Engineer: The target is an alpha/beta fold hydrolase: MSKQLIIFLHGYESSNQGFKANLIRNTFKNTLIPNFEGELSGRMKKLDKILKDKSKLIIIGSSFGGLMGSLYAFNHPTDVERLILFAPALSSPFLDQDLNFDPIDIPVIIIHGKHDTVVPLDPVKTFCKKYFKNLSYNVVDDDHRLHKTSESLDWVKLVSKGKIVLKNNKKKIN

The starting nanobody, numbered sequentially along its chain, is: QVQLQESGGGLVQAGGSLRLSCAASGSSSGIDLMGWYRQAPGKQREFVAISIASLINWAGSVKGRFTISRDNAKNTVYLQMNSLEPEDTAVYYCNVAMISGKYWGQGTQVTVSA

This is the structural model for those sequences.
């Protein structure tokens, strides 16, 4: 029986020991959470090697890891079942030009903080609307790191059903 | 800081071939994105081909006549242009990108005569 494979791609200045990486590790047992260093070319070579001959991929990418996941999906669209991207770096300097990629129709879910001062919303929305035919773009009340949102997410529903559900974390006021 | 040296343009008859080269220097790290754009007289600059992360080569595949390749040891990107048509006449620009920014060459003229 072929199983879905979950992989998390951390951001440029983060690691596989970062906030979202730990949340995912604690939620799902059989996930790939590799560590990436260096620049885009080296990271993509490592990713390509890790995912060689893999399919039914659920790719979760944060910031620069969102760029990596998107590029992988454009190059291997039949291997990826869903992209889940947190504040993805789909803008300057790499993707802020018309690159004439063939649009892909896999489900893509974007979660982007409305207060993000690192990755601007408008260029990312423009890119996503052009190239992702099955797009869910979700602007939330958070910053670039999306820690508050990440803690509130029902990760199982996000990964398995592609649904954004925020857990009600309100505690009783004494 | 990054310097781009383009070459390989010129005059060619329809049906002919040309190979453009663009060598990048002045970067201590590798160049993640290298590509080609072109601008014909009176037209907007348009995408031709790109090589991303040394793994993704995309040349507007609907035309099938142009092939991008690169030599990472030399930080050089190539555009092989076959079956050239007069409509391919344009100034061809090299473009490179890395996390620090984007850089453009000065362009090389390709002229395809009928």
């Amino acid at each position: 029986m072929s199983k879905q494979l979950i992989i998390f791609l951390h951001g440029y200045e983060s690691s596989n020991q970062g906030f979202k990486a730990n949340l995912i590790r604690n939620t799902f047992k059989n996930t790939l959470i590799p560590n990436f260093e260096g620049e885009l070319s080296g990271r993509m070579k490592k990713l390509d090697k890790i995912l060689k001959d893999k399919s039914k991929l659920i790719i979760i990418g944060s910031s620069f890891g969102g760029l990596m996941g998107s590029l992988y999906a454009f190059n291997h669209p039949t291997d990826v079942e869903r992209l889940i991207l947190f504040a993805p770096a789909l803008s300057s300097p790499f993707l802020d030009q018309d690159l004439n990629f063939d649009p892909i129709d896999i489900p893509v879910i974007i979660i982007h903080g409305k207060h993000d001062t690192v990755v601007p919303l408008d260029p990312v929305k423009t890119f996503c609307k052009k190239y992702f035919k099955n797009l869910s773009y979700n602007v939330v009340d958070d910053d670039h790191r999306l820690h508050k949102t990440s803690e509130s997410l029902d990760w199982v529903k996000l990964v398995s059903k592609g649904k954004i559900v925020l857990k009600n974390n309100k505690k009783k006021i004494n | 800081q990054v310097q781009l040296q383009e070459s390989g343009g010129g005059l060619v008859q329809a049906g002919g071939s040309l190979r453009l080269s663009c060598a990048a220097s002045g970067s201590s790290s590798g160049i993640d994105l290298m590509g080609w754009y072109r601008q014909a007289p009176g037209k907007q600059r348009e995408f031709v081909a790109i090589s991303i992360a040394s793994l993704i080569n995309w040349a507007g595949s609907v035309k099938g006549r142009f092939t991008i390749s690169r030599d990472n040891a030399k930080n050089t990107v190539y555009l092989q242009m076959n079956s050239l048509e007069p409509e391919d006449t344009a100034v061809y620009y090299c473009n490179v990108a890395m996390i620090s920014g984007k850089y453009w060459g000065q362009g090389t003229q390709v002229t395809v005569s009928a």

Analyst: All structures and binding outcomes here are computed predictions, not assay measurements.

Engineer: Can I order L55->R/N95->D in the binder without worrying about losing binding?

Analyst: No, binding likely drops sharply. In the starting design, our reference, CDR2's L55 rests against target M44 and D48, and CDR3's N95 hydrogen-bonds to target Q97. The variant has no reliable pose, so contacts cannot explain the drop.

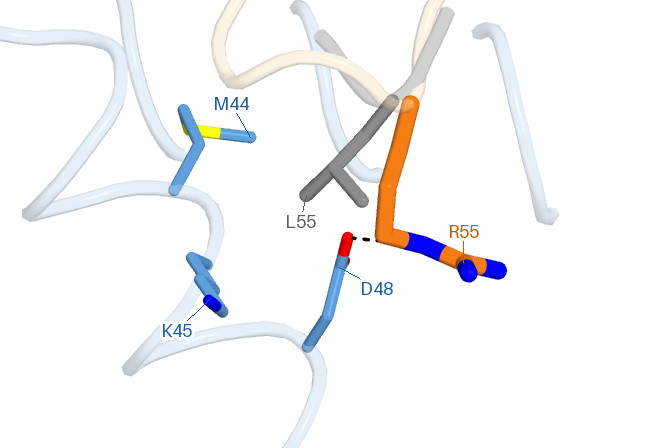
L55->R near target M44, K45 and D48, with the old side chain gray, the new one orange and target residues blue. In every panel, a dashed line is a polar contact in that particular model; the text counts only contacts that most of the models share.

Engineer: How would binding shift if the binder took on I50->F/G101->I?

Analyst: It would likely weaken greatly. I50 in CDR2 only grazes target L99, as G101 in CDR3 does target P93. Larger side chains might not fit there, but without a dependable pose that is a guess.

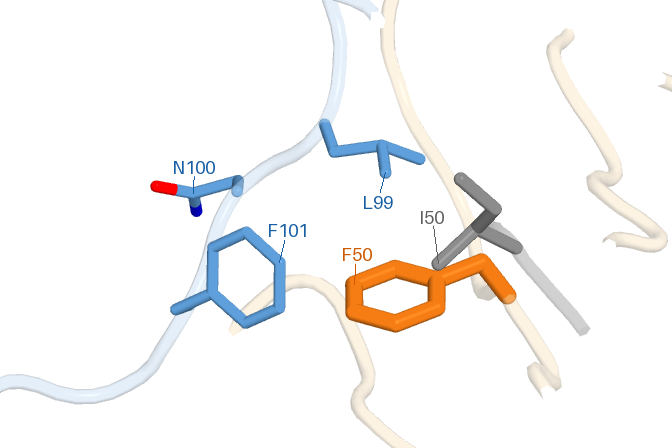
I50->F beside target L99, N100 and F101.

Engineer: Which direction does affinity move with I52->M/L55->D?

Analyst: Steeply downward, by prediction. CDR2's I52 lies against target L71 and F101, and binder L55 against target M44 and D48. Aspartate could repel that nearby acid, though the variant cannot be placed with confidence and either mutation may be responsible.

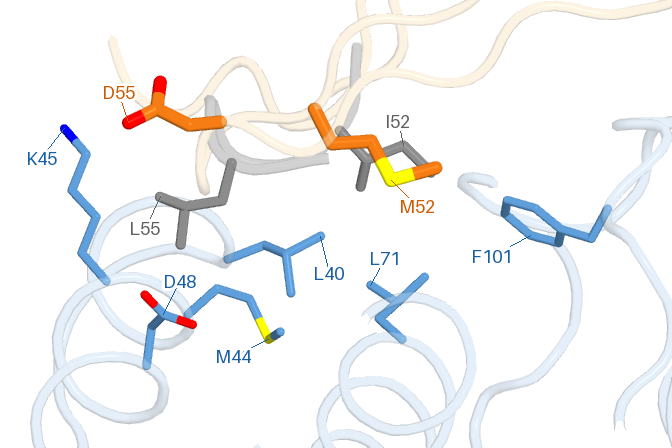
I52->M/L55->D laid onto the earlier pose, near target M44, D48, L71 and F101.

Engineer: Is L33->V/A53->G safe to order?

Analyst: No, expect much weaker binding. CDR1's position 33 still meets target F94. But CDR2's A53 nestles against target L40, S41 and M44, whereas glycine only skims the last two. The hydrogen bond from binder Y37 to target Q97 also goes. Losing alanine's methyl group may loosen the fit.

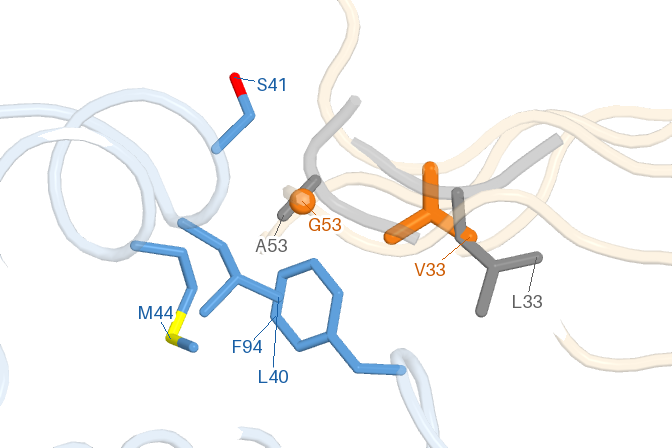
L33->V/A53->G with target L40, S41, M44 and F94.

Engineer: How would binding respond to D32->E/A53->V?

Analyst: It would probably weaken a lot. Like D32 in CDR1, glutamate hydrogen-bonds to target S41 and the backbone of L40 and S41, and valine keeps alanine's partners. However, binder L55 leaves target M44, and binder I56 leaves target L71 and N75. The added bulk may displace CDR2.

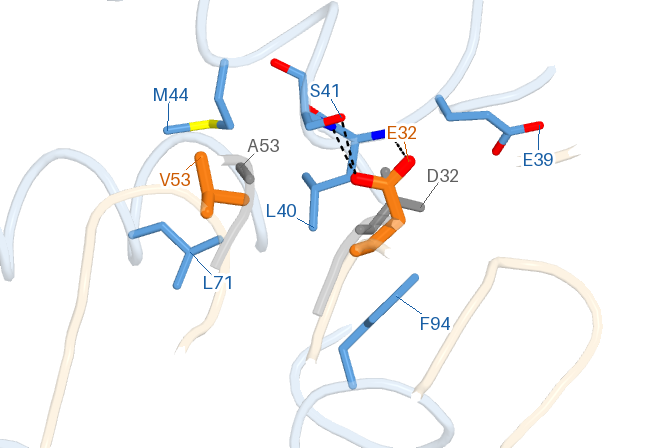
D32->E/A53->V among target E39, L40, S41, M44 and F94.

Engineer: Which way does affinity go with I56->L/W58->Y?

Analyst: Upward, in the prediction, so this becomes the reference. In CDR2, position 56 gives up target L71 and N75, while 58 trades packing against target N100 and F101 for a backbone hydrogen bond to N100. Binder I52 gains target L40 and F94 but loses F101. The loop may settle better overall, though neither mutation can be credited alone.

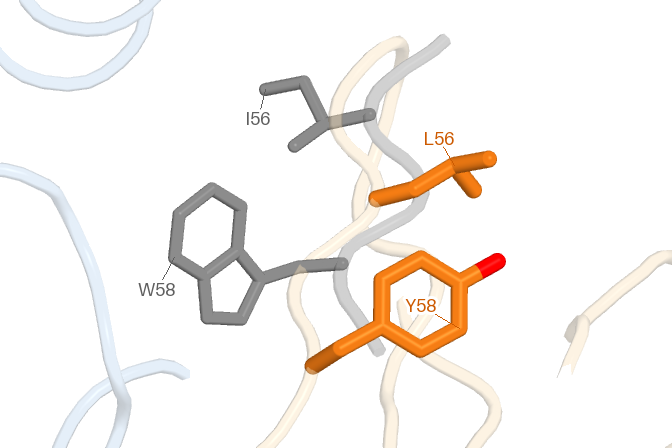
I56->L/W58->Y, with the old binder laid onto the new pose.

Engineer: Can I order L33->W/N95->S and keep binding?

Analyst: No, binding likely falls a long way. Tryptophan keeps leucine's contact with target F94, and serine loses asparagine's faint touch on target Q97. Binder I52 and K102 come away from target F94 and P93, respectively, so the large ring may crowd its neighbours.

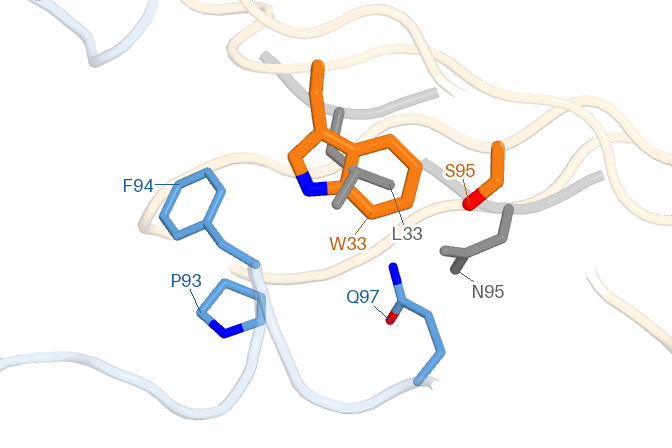
L33->W/N95->S near target P93, F94 and Q97.

Engineer: What would L55->Y/I99->R do to binding?

Analyst: It would probably strengthen it, and both mutations join the reference. Tyrosine keeps target L71 and N75, exchanges F101 for M44, and hydrogen-bonds to D48. Its ring and hydroxyl plausibly suit a greasy patch with an acidic edge. In CDR3, arginine keeps target Y12 and F64 and also reaches F94. Either mutation could supply the gain.

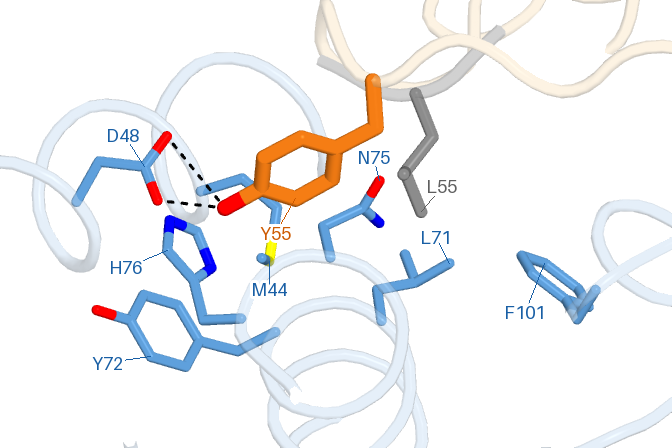
L55->Y among target M44, D48, L71, N75 and F101.

Engineer: Where does affinity head with I52->L/M98->D?

Analyst: Far downward, as modelled. Leucine retains target L71 and F94 but loses L40. CDR3's M98 brushes target P93 and F94, and aspartate only F94. Framework F47 also loses target D98 and L99. Altered branching or a charge beside nonpolar residues could be the cost.

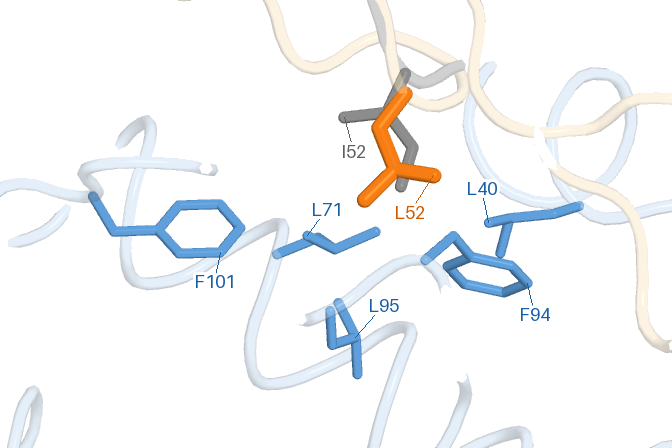
I52->L with target L40, L71 and F94.

Engineer: Could I order I52->F/R99->Y without sacrificing binding?

Analyst: No, a large loss is predicted. Phenylalanine adds target L95 and L99 to isoleucine's partners, while tyrosine keeps target Y12 and F64 but drops F94. Binder A53 lifts off target L40 and M44, suggesting that the ring at 52 gains contacts at its neighbour's expense.

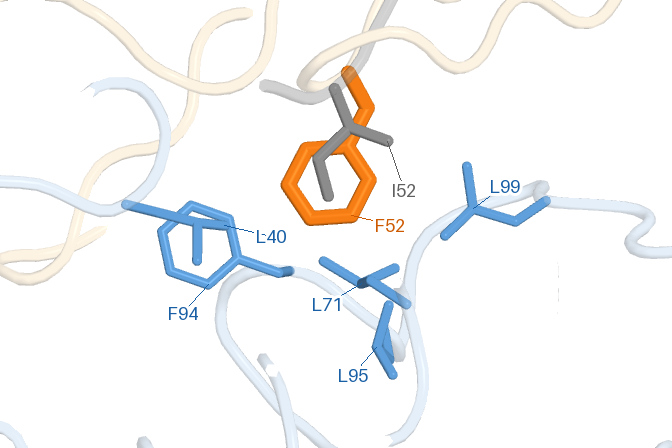
I52->F among target L40, L71, F94, L95 and L99.

Engineer: How would binding change with L33->I/K102->F?

Analyst: It would likely weaken. Position 33 stays on target F94. CDR3's K102 leans on target P93 and forms a salt bridge with D96, whereas phenylalanine merely rests against D96. Binder I52 also loses target L40 and F94, so the salt bridge need not be the cause.

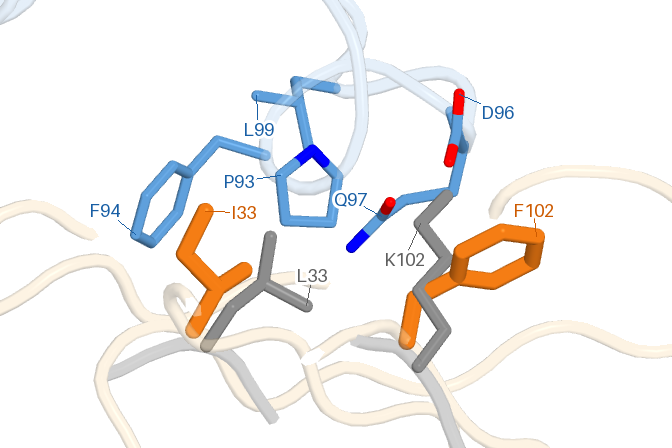
L33->I/K102->F near target P93, F94 and D96.

Engineer: Which direction does I31->T/K102->A take affinity?

Analyst: Nowhere much, by prediction, and the reference stays. Either residue at CDR1's position 31 hardly reaches target S41. Alanine gives up the salt bridge to target D96, while framework Y37 gains a hydrogen bond to the backbone of target D98. The bridge seems dispensable, or at least replaceable.

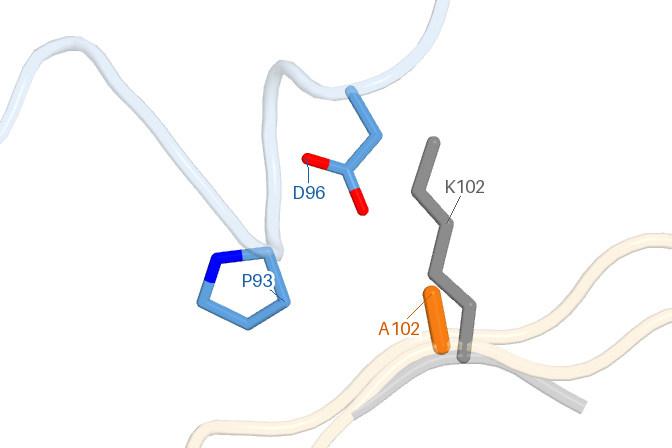
K102->A beside target P93 and D96.

Engineer: Can I safely order D32->K/K102->Q?

Analyst: No, binding likely drops heavily, and no trustworthy pose emerges. Lysine cannot accept hydrogen bonds from the backbone of target L40 and S41 as aspartate can. Glutamine cannot form the salt bridge to target D96, but since alanine seems tolerated there, suspicion falls on position 32.

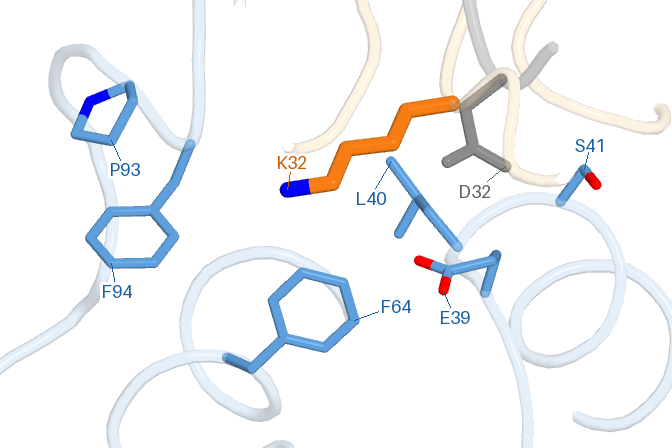
D32->K near target E39, L40, S41 and F94.

Engineer: How would binding shift with Y55->I/R99->Y?

Analyst: It would probably stay about level, leaving the reference unchanged. Isoleucine holds target L71 and N75 but loses M44 and the hydrogen bond to D48. Tyrosine again keeps target Y12 and F64 without F94. Those lost contacts appear optional, which points to I52->F as the liability in its earlier pairing with R99->Y.

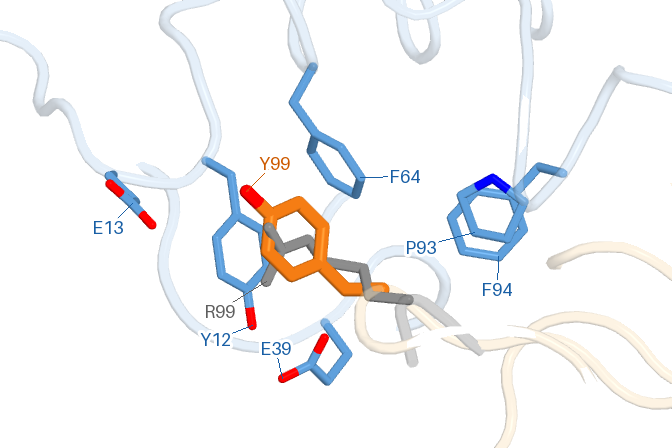
R99->Y with target Y12, F64 and F94.

Engineer: Which way does affinity move with I50->P/R99->F?

Analyst: Sharply downward, in the prediction. Proline loses isoleucine's contact with target L99, and phenylalanine keeps target F94 but leaves Y12 and F64. Since the similar tyrosine seems acceptable at binder position 99, proline distorting the strand that leads into the CDR2 loop is the likelier cause.

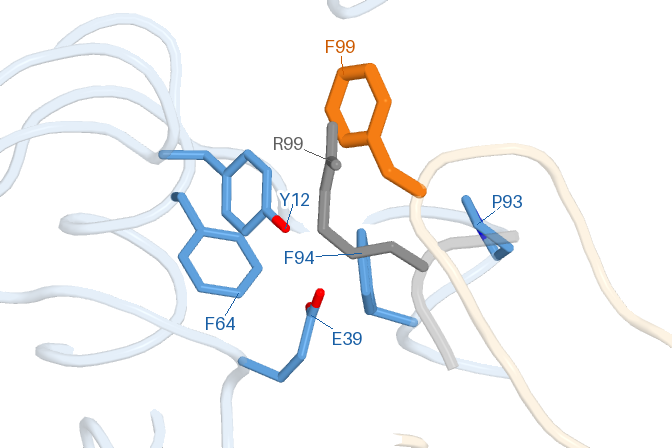
R99->F near target Y12, F64 and F94.

Engineer: Can I order Y55->R/G101->K without losing binding?

Analyst: Yes, predicted binding holds about steady, though the reference stays. Arginine forms a salt bridge with target D48 and a hydrogen bond to N75, perhaps offsetting lost packing against M44 and L71. Lysine, like glycine, scarcely meets target P93. This casts suspicion on N95->D in the first step, although the background differs.

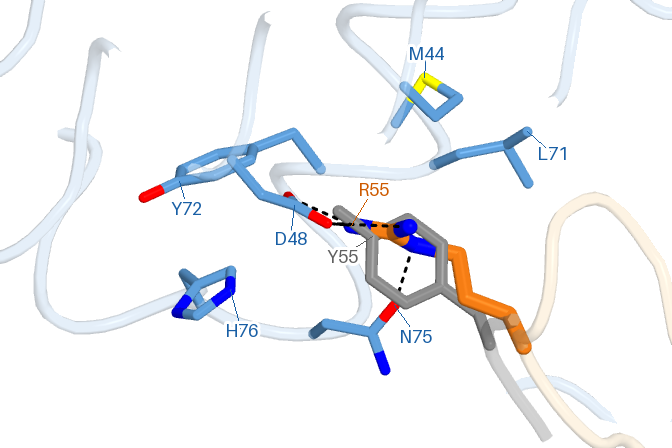
Y55->R among target M44, D48, L71 and N75.

Engineer: How would binding fare with D32->L/Y55->M?

Analyst: It would likely weaken greatly. The pose shifts, with leucine giving up the hydrogen bonds to target L40 and S41 and lying against F64 and P93. Methionine keeps target L71 and N75 but swaps M44 and D48 for F74 and F101. Losing the aspartate anchor plausibly lets the binder slide.

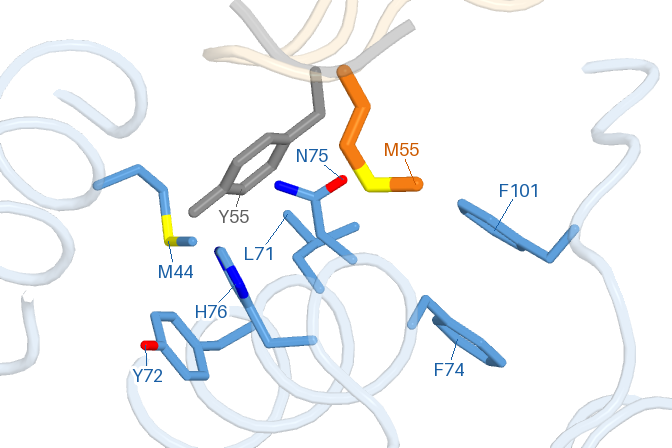
Y55->M with target M44, L71, F74, N75 and F101.

Engineer: Which design comes out best overall?

Analyst: The one carrying L55->Y/I56->L/W58->Y/I99->R, which has a confidently modelled interface and is predicted to bind better than the start: QVQLQESGGGLVQAGGSLRLSCAASGSSSGIDLMGWYRQAPGKQREFVAISIASYLNYAGSVKGRFTISRDNAKNTVYLQMNSLEPEDTAVYYCNVAMRSGKYWGQGTQVTVSA

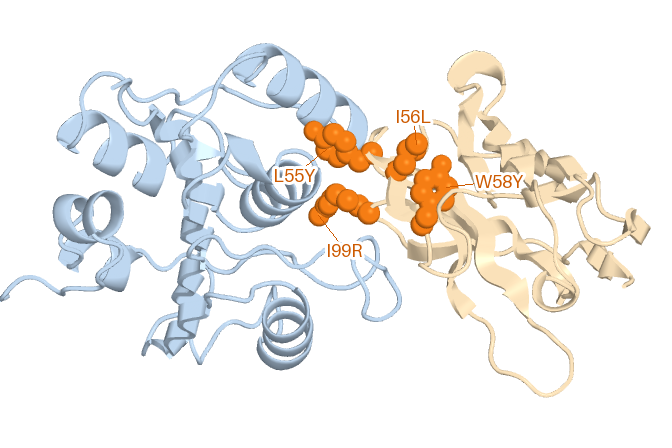
The final complex, with the target pale blue, the binder pale orange and side chains that differ from the start as orange spheres.

Engineer: So what does this target want from a binder?

Analyst: Mutations come in pairs, so single-position lessons are inferences. The predictions favor aspartate at binder position 32, hydrogen-bonding to target L40 and S41 despite nearby E39. They also favor closely fitted nonpolar side chains: binder L33 on target F94, I52 against target L40, L71 and F94, and A53 against target L40 and M44. Binder F47 and I50 cover target L99, while binder N57 and Y58 hydrogen-bond to target N100.

Binder positions 55 and 99 allow more variety. Tyrosine at 55 combines packing with a bond to target D48, though isoleucine and arginine fare similarly in their pairings. At 99, arginine or tyrosine can lie against target Y12 and F64. The salt bridge from binder K102 looks optional.

The predictions argue against replacing binder D32, resizing or rebranching 33, 52 and 53, putting proline or phenylalanine at 50, or changing N95 to aspartate or serine. Preserving that close fit appears to matter more than adding bulk.